Scientist: The target is FecR, the iron(III) dicitrate transmembrane sensor protein from Pseudomonadota, or possibly one domain of it: MLTFHDAPLSEVVETLARYRSGVLRCDPAVADLRLSGTFPLGDPDAILQVIAQTLPITLRFITRYWVTLVPA

The starting binder is this nanobody: QVQLVESGGGLVQAGGSLRLSCAASGSINSAVFRGWYRQAPGKERELVAAIISRSKLIYADSVKGRFTISRDNAKNTVYLQMNSLKPEDTAVYYCNFIKADPHGNSVSFDDYWGKGTPVTVSS

Modelled complex:
Amino acid sequence: MLTFHDAPLSEVVETLARYRSGVLRCDPAVADLRLSGTFPLGDPDAILQVIAQTLPITLRFITRYWVTLVPA
Amino acid sequence: QVQLVESGGGLVQAGGSLRLSCAASGSINSAVFRGWYRQAPGKERELVAAIISRSKLIYADSVKGRFTISRDNAKNTVYLQMNSLKPEDTAVYYCNFIKADPHGNSVSFDDYWGKGTPVTVSS
Repeated sequence: MLTFHDAPLSEVVETLARYRSGVLRCDPAVADLRLSGTFPLGDPDAILQVIAQTLPITLRFITRYWVTLVPA
Repeated sequence: QVQLVESGGGLVQAGGSLRLSCAASGSINSAVFRGWYRQAPGKERELVAAIISRSKLIYADSVKGRFTISRDNAKNTVYLQMNSLKPEDTAVYYCNFIKADPHGNSVSFDDYWGKGTPVTVSS
């Protein structure tokens, strides 16, 4: 379980990057968006998809192993 | 407050099929995540399948082609059809829903879990 308490998106991205292969980066323009919640560790990409549905961000795939969170 | 109740688990022979149901006590149409996790003894809980937002589907690689997630909005119910079951699918299966509560530059996620329904696949 990963728990975030009003955490900046940059911190969330850094934490999730530890649990997936490849590169995960956060554009500074969206780094200060905040989230709270508890997520199972089983699939960090599912967590990213949930975040992208709720915050004004888009997942930009430079390759399938390099993902950047950018403004929607 | 949302309560989730799973059903449909049990004992089945390898190669068999089961259909799990997750009934919600309140409206879940606005949920951003509707999914199934499983946990075998001594292992971490893992994502099996999910519907993200209205229609984006995610499956664990180990179940792709064998499991299908679906929902019935009129019944506030999510289903997991499990075909071609293997002994390694033996676990307690949990229903999980996540609602989002956005507030300006922030969002809070509220997660809801069922109590689980055990599935045993015998060889």

How does it sit, numbering each chain sequentially rather than by an antibody scheme?

Colleague: The structures and effects on binding are all computed, not measured, and may be mistaken. CDR3 runs along a target strand, with binder Asn105, Val107 and Phe109 making backbone hydrogen bonds to target Arg34 and Ser36. CDR1 and CDR2 lie against the target helix that carries Ala46, Gln49, Val50, Gln53 and Thr54. From the framework, Tyr37 and Trp113 meet target Pro40, and Leu47 meets target Asp43.

Scientist: The first trial takes binder Ile58 to Arg, in CDR2, where the isoleucine rests against target Ala46. What happens?

Colleague: The variant is expected to be a stronger binder, and it becomes the best design so far. Arg58 keeps the Ala46 contact and forms salt bridges with target Asp43 and Asp45. A long, positively charged side chain probably suits this spot because its stem can lie against the alanine while its tip reaches the acids.

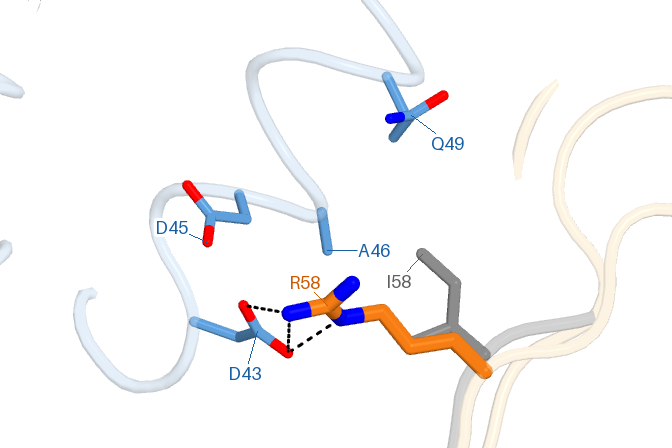
Binder Ile58 to Arg near target Asp43, Asp45, Ala46 and Gln49, with the old side chain gray, the new one orange and target residues blue. These views use one predicted model apiece and draw its polar contacts as dashes; the text follows the consensus of the predictions, so the two can differ.

Scientist: What about Phe109 to Trp, in CDR3? Besides its backbone bond to target Ser36, the phenylalanine sits among target Leu35, Phe39, Val50 and Thr54.

Colleague: That is predicted to destabilize the complex greatly, so Phe109 stays. Tryptophan keeps the backbone bond, reaches target Ile47 and Ile51, and hydrogen bonds to Thr54, but binder Ile98 loses its contact with target Phe39. The larger ring may crowd the pocket between strand and helix and disturb its neighbors.

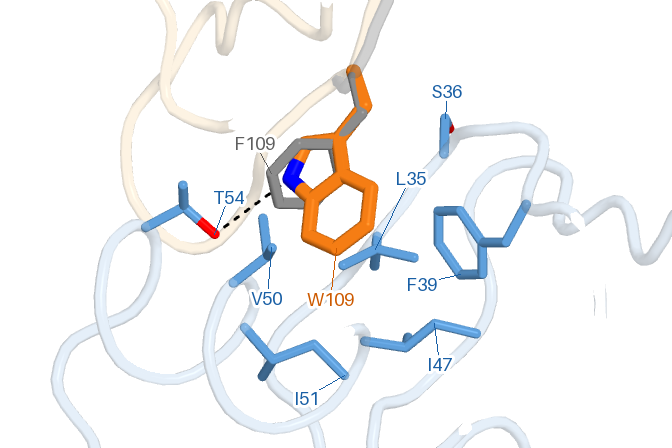
Binder Phe109 to Trp among target Leu35, Ser36, Phe39, Ile47, Val50, Ile51 and Thr54.

Scientist: And Phe109 to Val, in that same pocket?

Colleague: Valine is expected to reduce affinity sharply and is not kept. The predictions give no reliable placement for this variant, so its contacts are unknown. Valine is hydrophobic, but plausibly too short to span the space the ring fills.

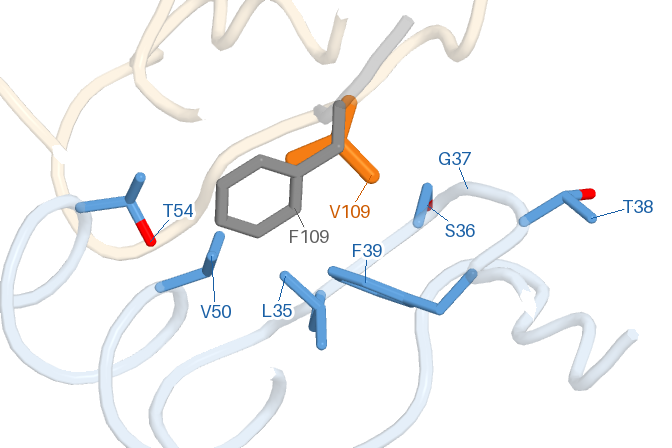
Binder Phe109 to Val with target Leu35, Ser36, Gly37, Thr38, Phe39, Val50 and Thr54.

Scientist: Nearby in CDR3, Asp111 only grazes target Met1 and Thr38. How does Asp111 to Asn fare?

Colleague: It is expected to be a weaker binder, and the aspartate remains. Asn111 gains a hydrogen bond to the backbone of target Thr38, so the contacts don't explain the loss. The negative charge may matter in some way they don't reveal.

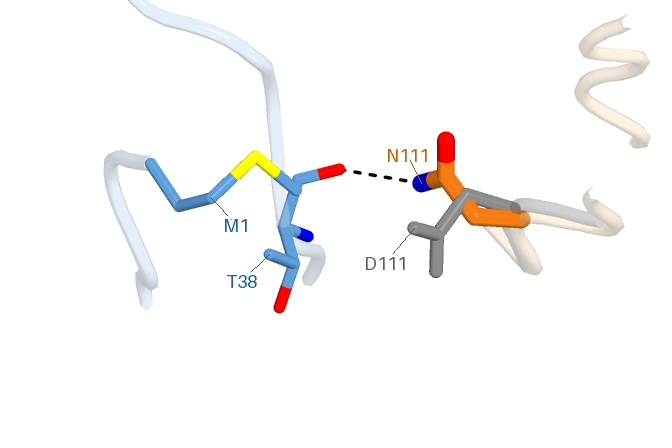
Binder Asp111 to Asn beside target Met1 and Thr38.

Scientist: In CDR1, Phe33 leans on Val50 of the target helix. What does Phe33 to Pro do?

Colleague: The complex is predicted to be strongly destabilized, so the substitution is dropped. No dependable binding arrangement emerges. Proline removes the aromatic cover over Val50, restricts the backbone and lacks an amide hydrogen; any of these could be responsible.

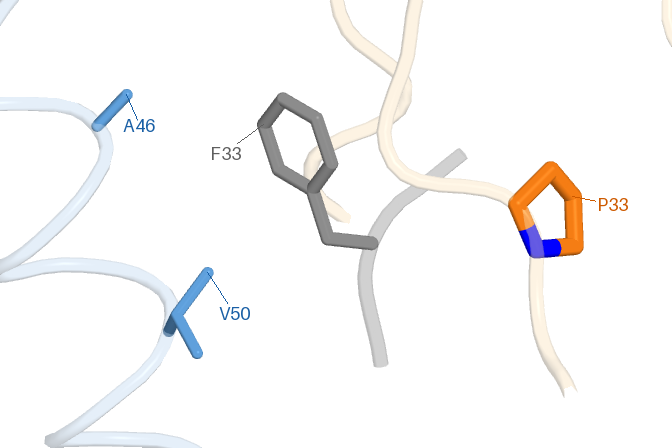
Binder Phe33 to Pro, with the variant laid onto the earlier design's pose, near target Ala46 and Val50.

Scientist: Next is Ile52 to His, in CDR2. In the best design so far, the isoleucine touches target Ala46, Gln49 and Val50.

Colleague: This variant is expected to be a much weaker binder and is set aside. Here too, its position on the target is uncertain. My inference is that a flat, polar ring fits poorly against the small hydrophobic side chains of this helix face.

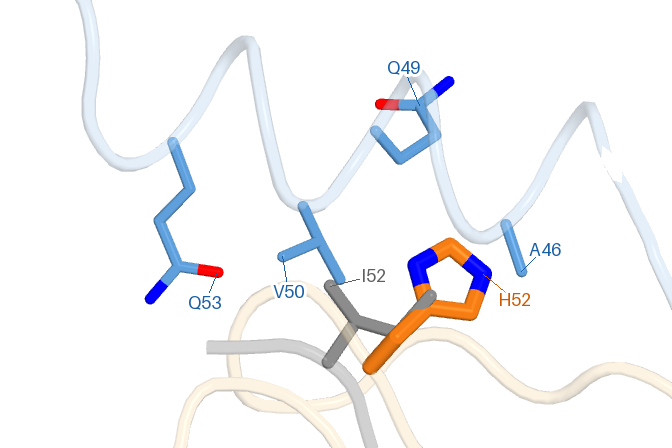
Binder Ile52 to His by target Ala46, Gln49, Val50 and Gln53.

Scientist: What happens with Phe109 to Thr, replacing the ring that contacts target Leu35, Phe39, Val50 and Thr54?

Colleague: It is expected to reduce affinity, so phenylalanine stays. Thr109 keeps the backbone bond to target Ser36, adds another hydrogen bond to that backbone and still touches Phe39, but loses the other pocket contacts. Binder Val107 picks up target Thr54, while binder Ile52 loses Val50. The pocket is probably underfilled. The added hydrogen bond might be why the penalty is milder than with valine.

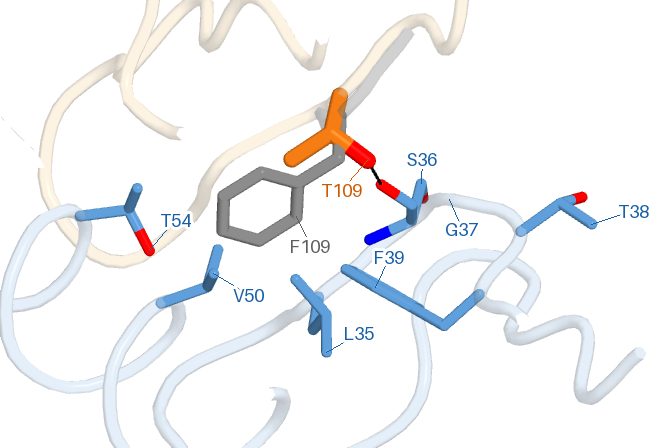
Binder Phe109 to Thr with target Leu35, Ser36, Gly37, Thr38, Phe39, Val50 and Thr54.

Scientist: Binder Val107, in CDR3, makes backbone bonds with target Arg34 and Ser36 and nestles against Leu35 and Leu55. How about Val107 to Ile?

Colleague: That is predicted to destabilize the complex severely, and valine is retained. Ile107 preserves those contacts and adds target Thr54. Elsewhere, though, binder Ala100 loses Thr54, binder Asn105 loses target Leu33, and binder Ser53 loses a hydrogen bond to target Gln53. The site seems so snug that one more carbon displaces the surrounding loops.

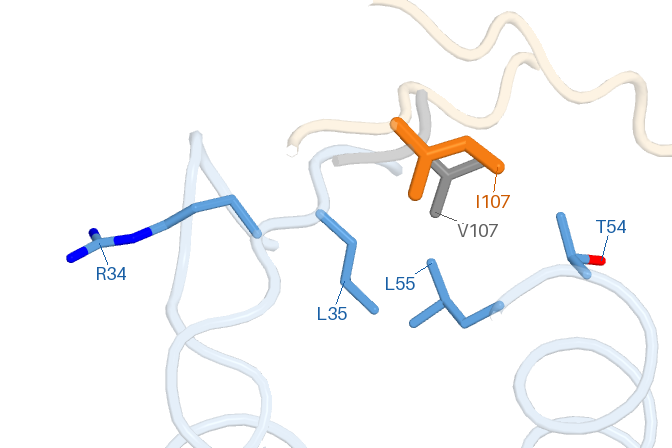
Binder Val107 to Ile near target Arg34, Leu35, Thr54 and Leu55.

Scientist: Then comes Ile98 to Ala, at the base of CDR3, where the isoleucine meets target Phe39.

Colleague: A much weaker binder is expected, so Ile98 stays. The alanine has no consistent contact with the target. CDR2 also loosens: binder Ile52 loses target Gln49 and Val50, and binder Ser53 loses target Gln53. Bulk at position 98 may help seat the whole nanobody.

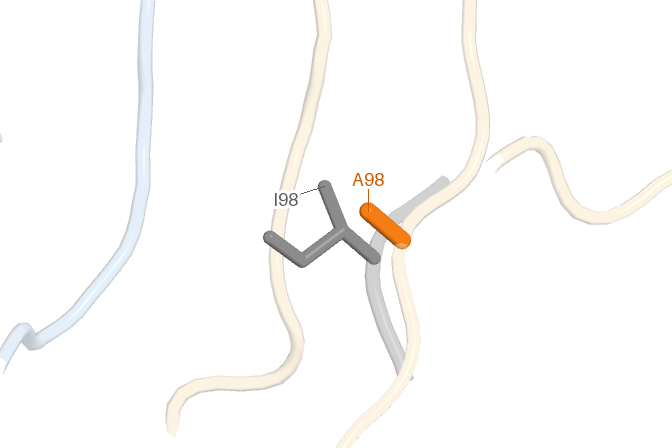
Binder Ile98 to Ala, with the old binder laid onto the new pose and no target residue close enough to draw.

Scientist: Val32, in CDR1, lies against target Val50 and Thr54. What comes of Val32 to Leu?

Colleague: It is expected to reduce affinity greatly and isn't carried forward. There is no trustworthy pose to inspect. Leucine is longer and branches farther from the backbone, so it may not fit this close to the helix.

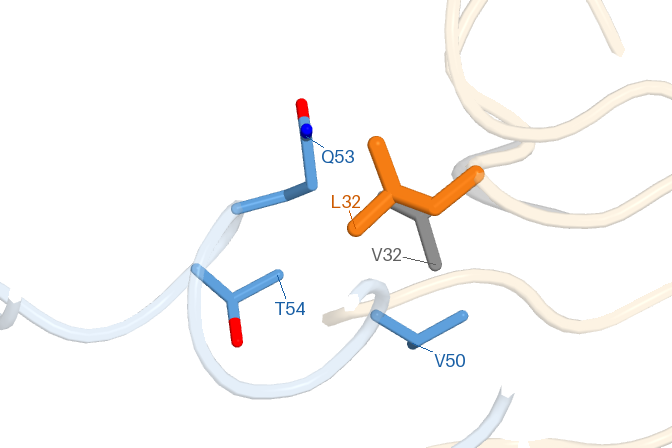
Binder Val32 to Leu beside target Val50, Gln53 and Thr54.

Scientist: And Arg58 to Ser? That arginine touches target Ala46 and pairs with Asp43 and Asp45.

Colleague: Serine is predicted to destabilize the complex markedly, so the arginine stays. Ser58 only brushes Asp43, and the salt bridges are gone. Binder Leu47 also loses target Asp43, and binder Ile52 loses Val50. Together with the isoleucine comparison, this suggests that both reach and positive charge help here.

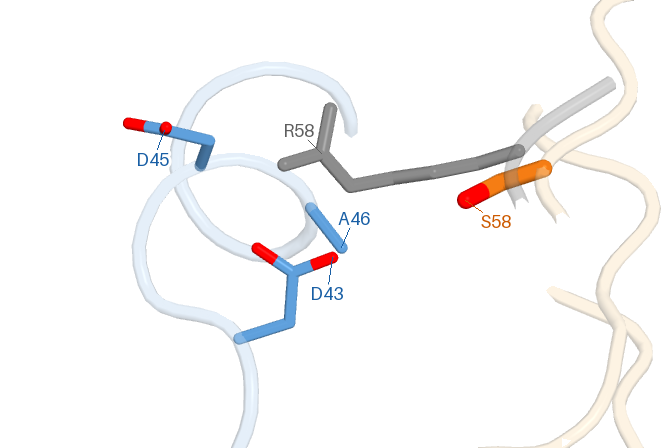
Binder Arg58 to Ser near target Asp43, Asp45 and Ala46.

Scientist: Pro102, in CDR3, makes no lasting contact with the target. What does Pro102 to Arg do?

Colleague: It is expected to enhance affinity, and this becomes the best design so far. Arg102 lies against target Pro56, although binder Ser106 loses its contact with target Arg34. No salt bridge appears, so the gain may come from the longer reach or from freeing the loop of proline's constraint.

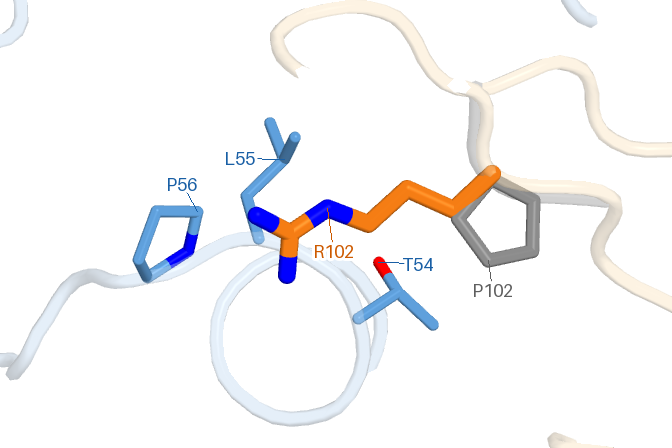
Binder Pro102 to Arg by target Thr54, Leu55 and Pro56.

Scientist: How about Ser108 to Asp, in CDR3, where the serine just skims target Ser36?

Colleague: Affinity is expected to be essentially unchanged, and the design keeps serine. Asp108 makes the same glancing contact. Side chains alternate along a strand, so this one probably points away from the surface that binder Val107 and Phe109 engage.

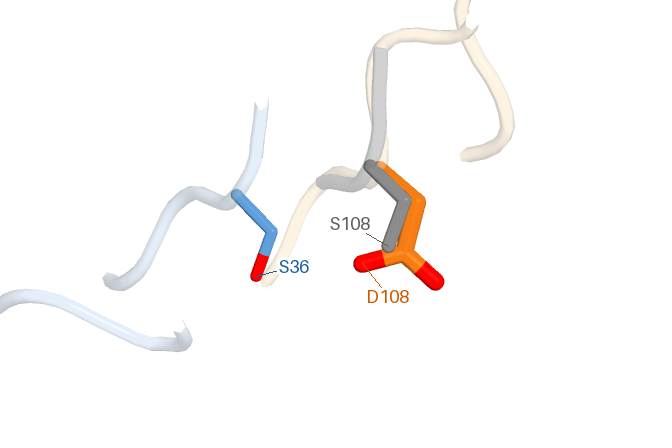
Binder Ser108 to Asp beside target Ser36.

Scientist: What about Ile98 to Met, again replacing the isoleucine against target Phe39?

Colleague: The complex is predicted to be about as stable as before, so Ile98 remains. Methionine maintains the Phe39 contact. Set beside alanine, this suggests that the position needs enough hydrophobic bulk but allows some freedom of shape.

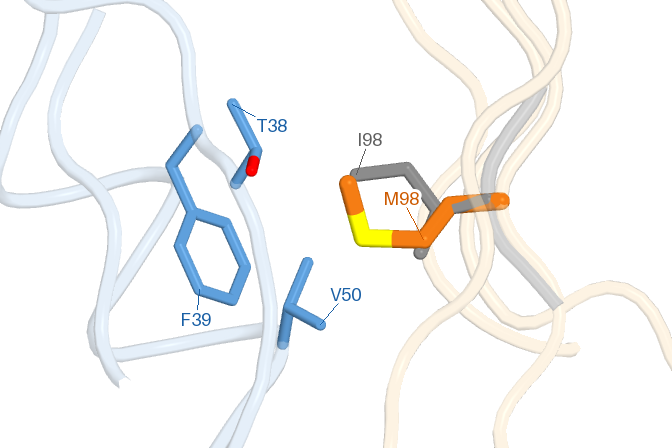
Binder Ile98 to Met near target Thr38, Phe39 and Val50.

Scientist: In CDR2, binder Ser53 rests against target Gln53. What happens with Ser53 to Gly?

Colleague: Glycine is predicted to stabilize the complex, making this the best design so far. Gly53 itself hardly meets the glutamine, but binder Ile52 now contacts it, and binder Arg102 gains a hydrogen bond to the backbone of target Thr54. Removing the side chain may let the loops settle more closely on the helix.

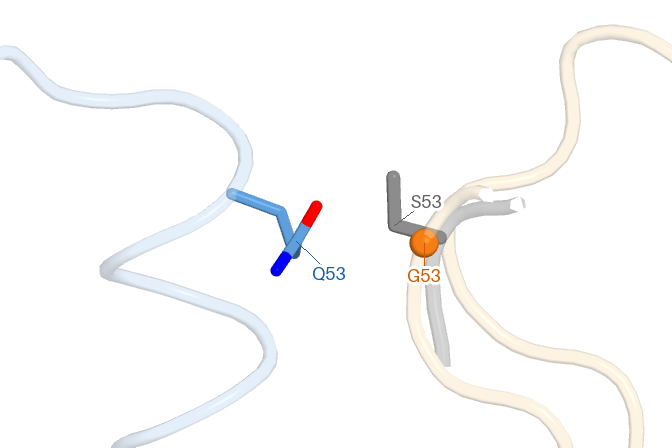
Binder Ser53 to Gly beside target Gln53.

Scientist: And Phe109 to Asn? The ring now touches target Ile51 as well as Leu35, Phe39, Val50 and Thr54.

Colleague: That is expected to be a far weaker binder, so Phe109 is kept. Asn109 holds the backbone bond to target Ser36, but of the pocket residues it touches only Phe39. Binder Val107 gains target Thr54, and binder Ile52 loses target Gln53. A small polar amide is probably a poor filler for this hydrophobic space.

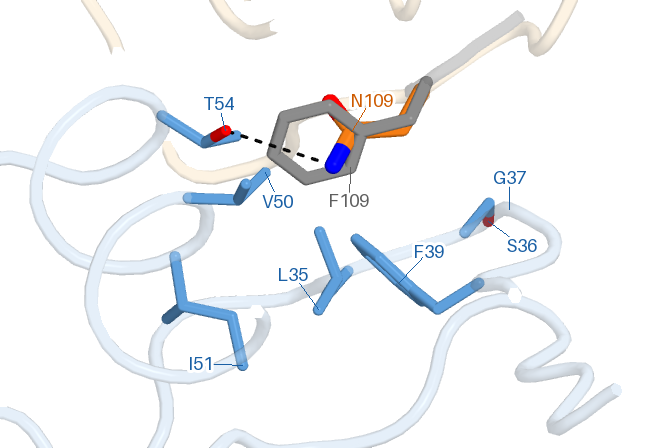
Binder Phe109 to Asn with target Leu35, Ser36, Gly37, Phe39, Val50, Ile51 and Thr54.

Scientist: Which design is best overall?

Colleague: The one combining Ile58 to Arg, Pro102 to Arg and Ser53 to Gly. It is expected to be a much stronger binder than the start, and its interface is predicted with confidence. Its sequence is: QVQLVESGGGLVQAGGSLRLSCAASGSINSAVFRGWYRQAPGKERELVAAIIGRSKLRYADSVKGRFTISRDNAKNTVYLQMNSLKPEDTAVYYCNFIKADRHGNSVSFDDYWGKGTPVTVSS

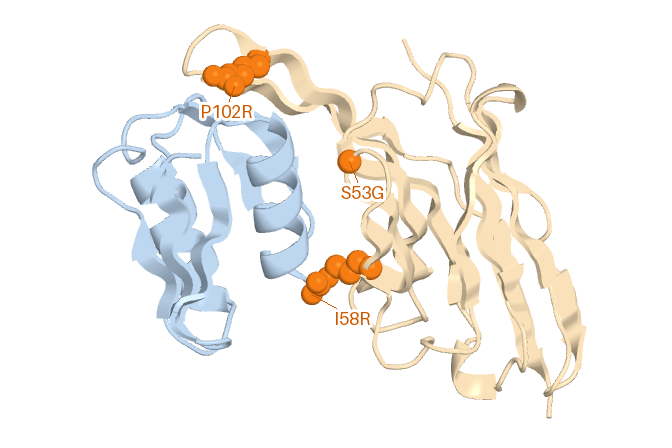
The whole final complex, with the target pale blue, the binder pale orange and the side chains that differ from the start as orange spheres.

Scientist: So what does this target want from a binder?

Colleague: The predictions favor a CDR3 that pairs its backbone with target Arg34 and Ser36 and places phenylalanine at binder position 109, between strand and helix. Around that core, they favor compact valines at binder positions 32 and 107, Phe33 and Ile52 against the helix, and isoleucine or methionine at 98 against target Phe39.

At the edges, they favor binder Arg58 by the acidic patch, where the salt bridge to target Asp43 persists in the final design, Arg102 by target Pro56, and glycine at binder position 53. Binder position 108 accepts serine or aspartate, while 111 prefers aspartate to asparagine.

They argue against enlarging the two valines, shortening 58 or 98, putting proline at 33 or histidine at 52, and swapping Phe109 for a larger, smaller or polar residue. A new contact is no guarantee of better predicted affinity, especially when neighboring residues lose theirs.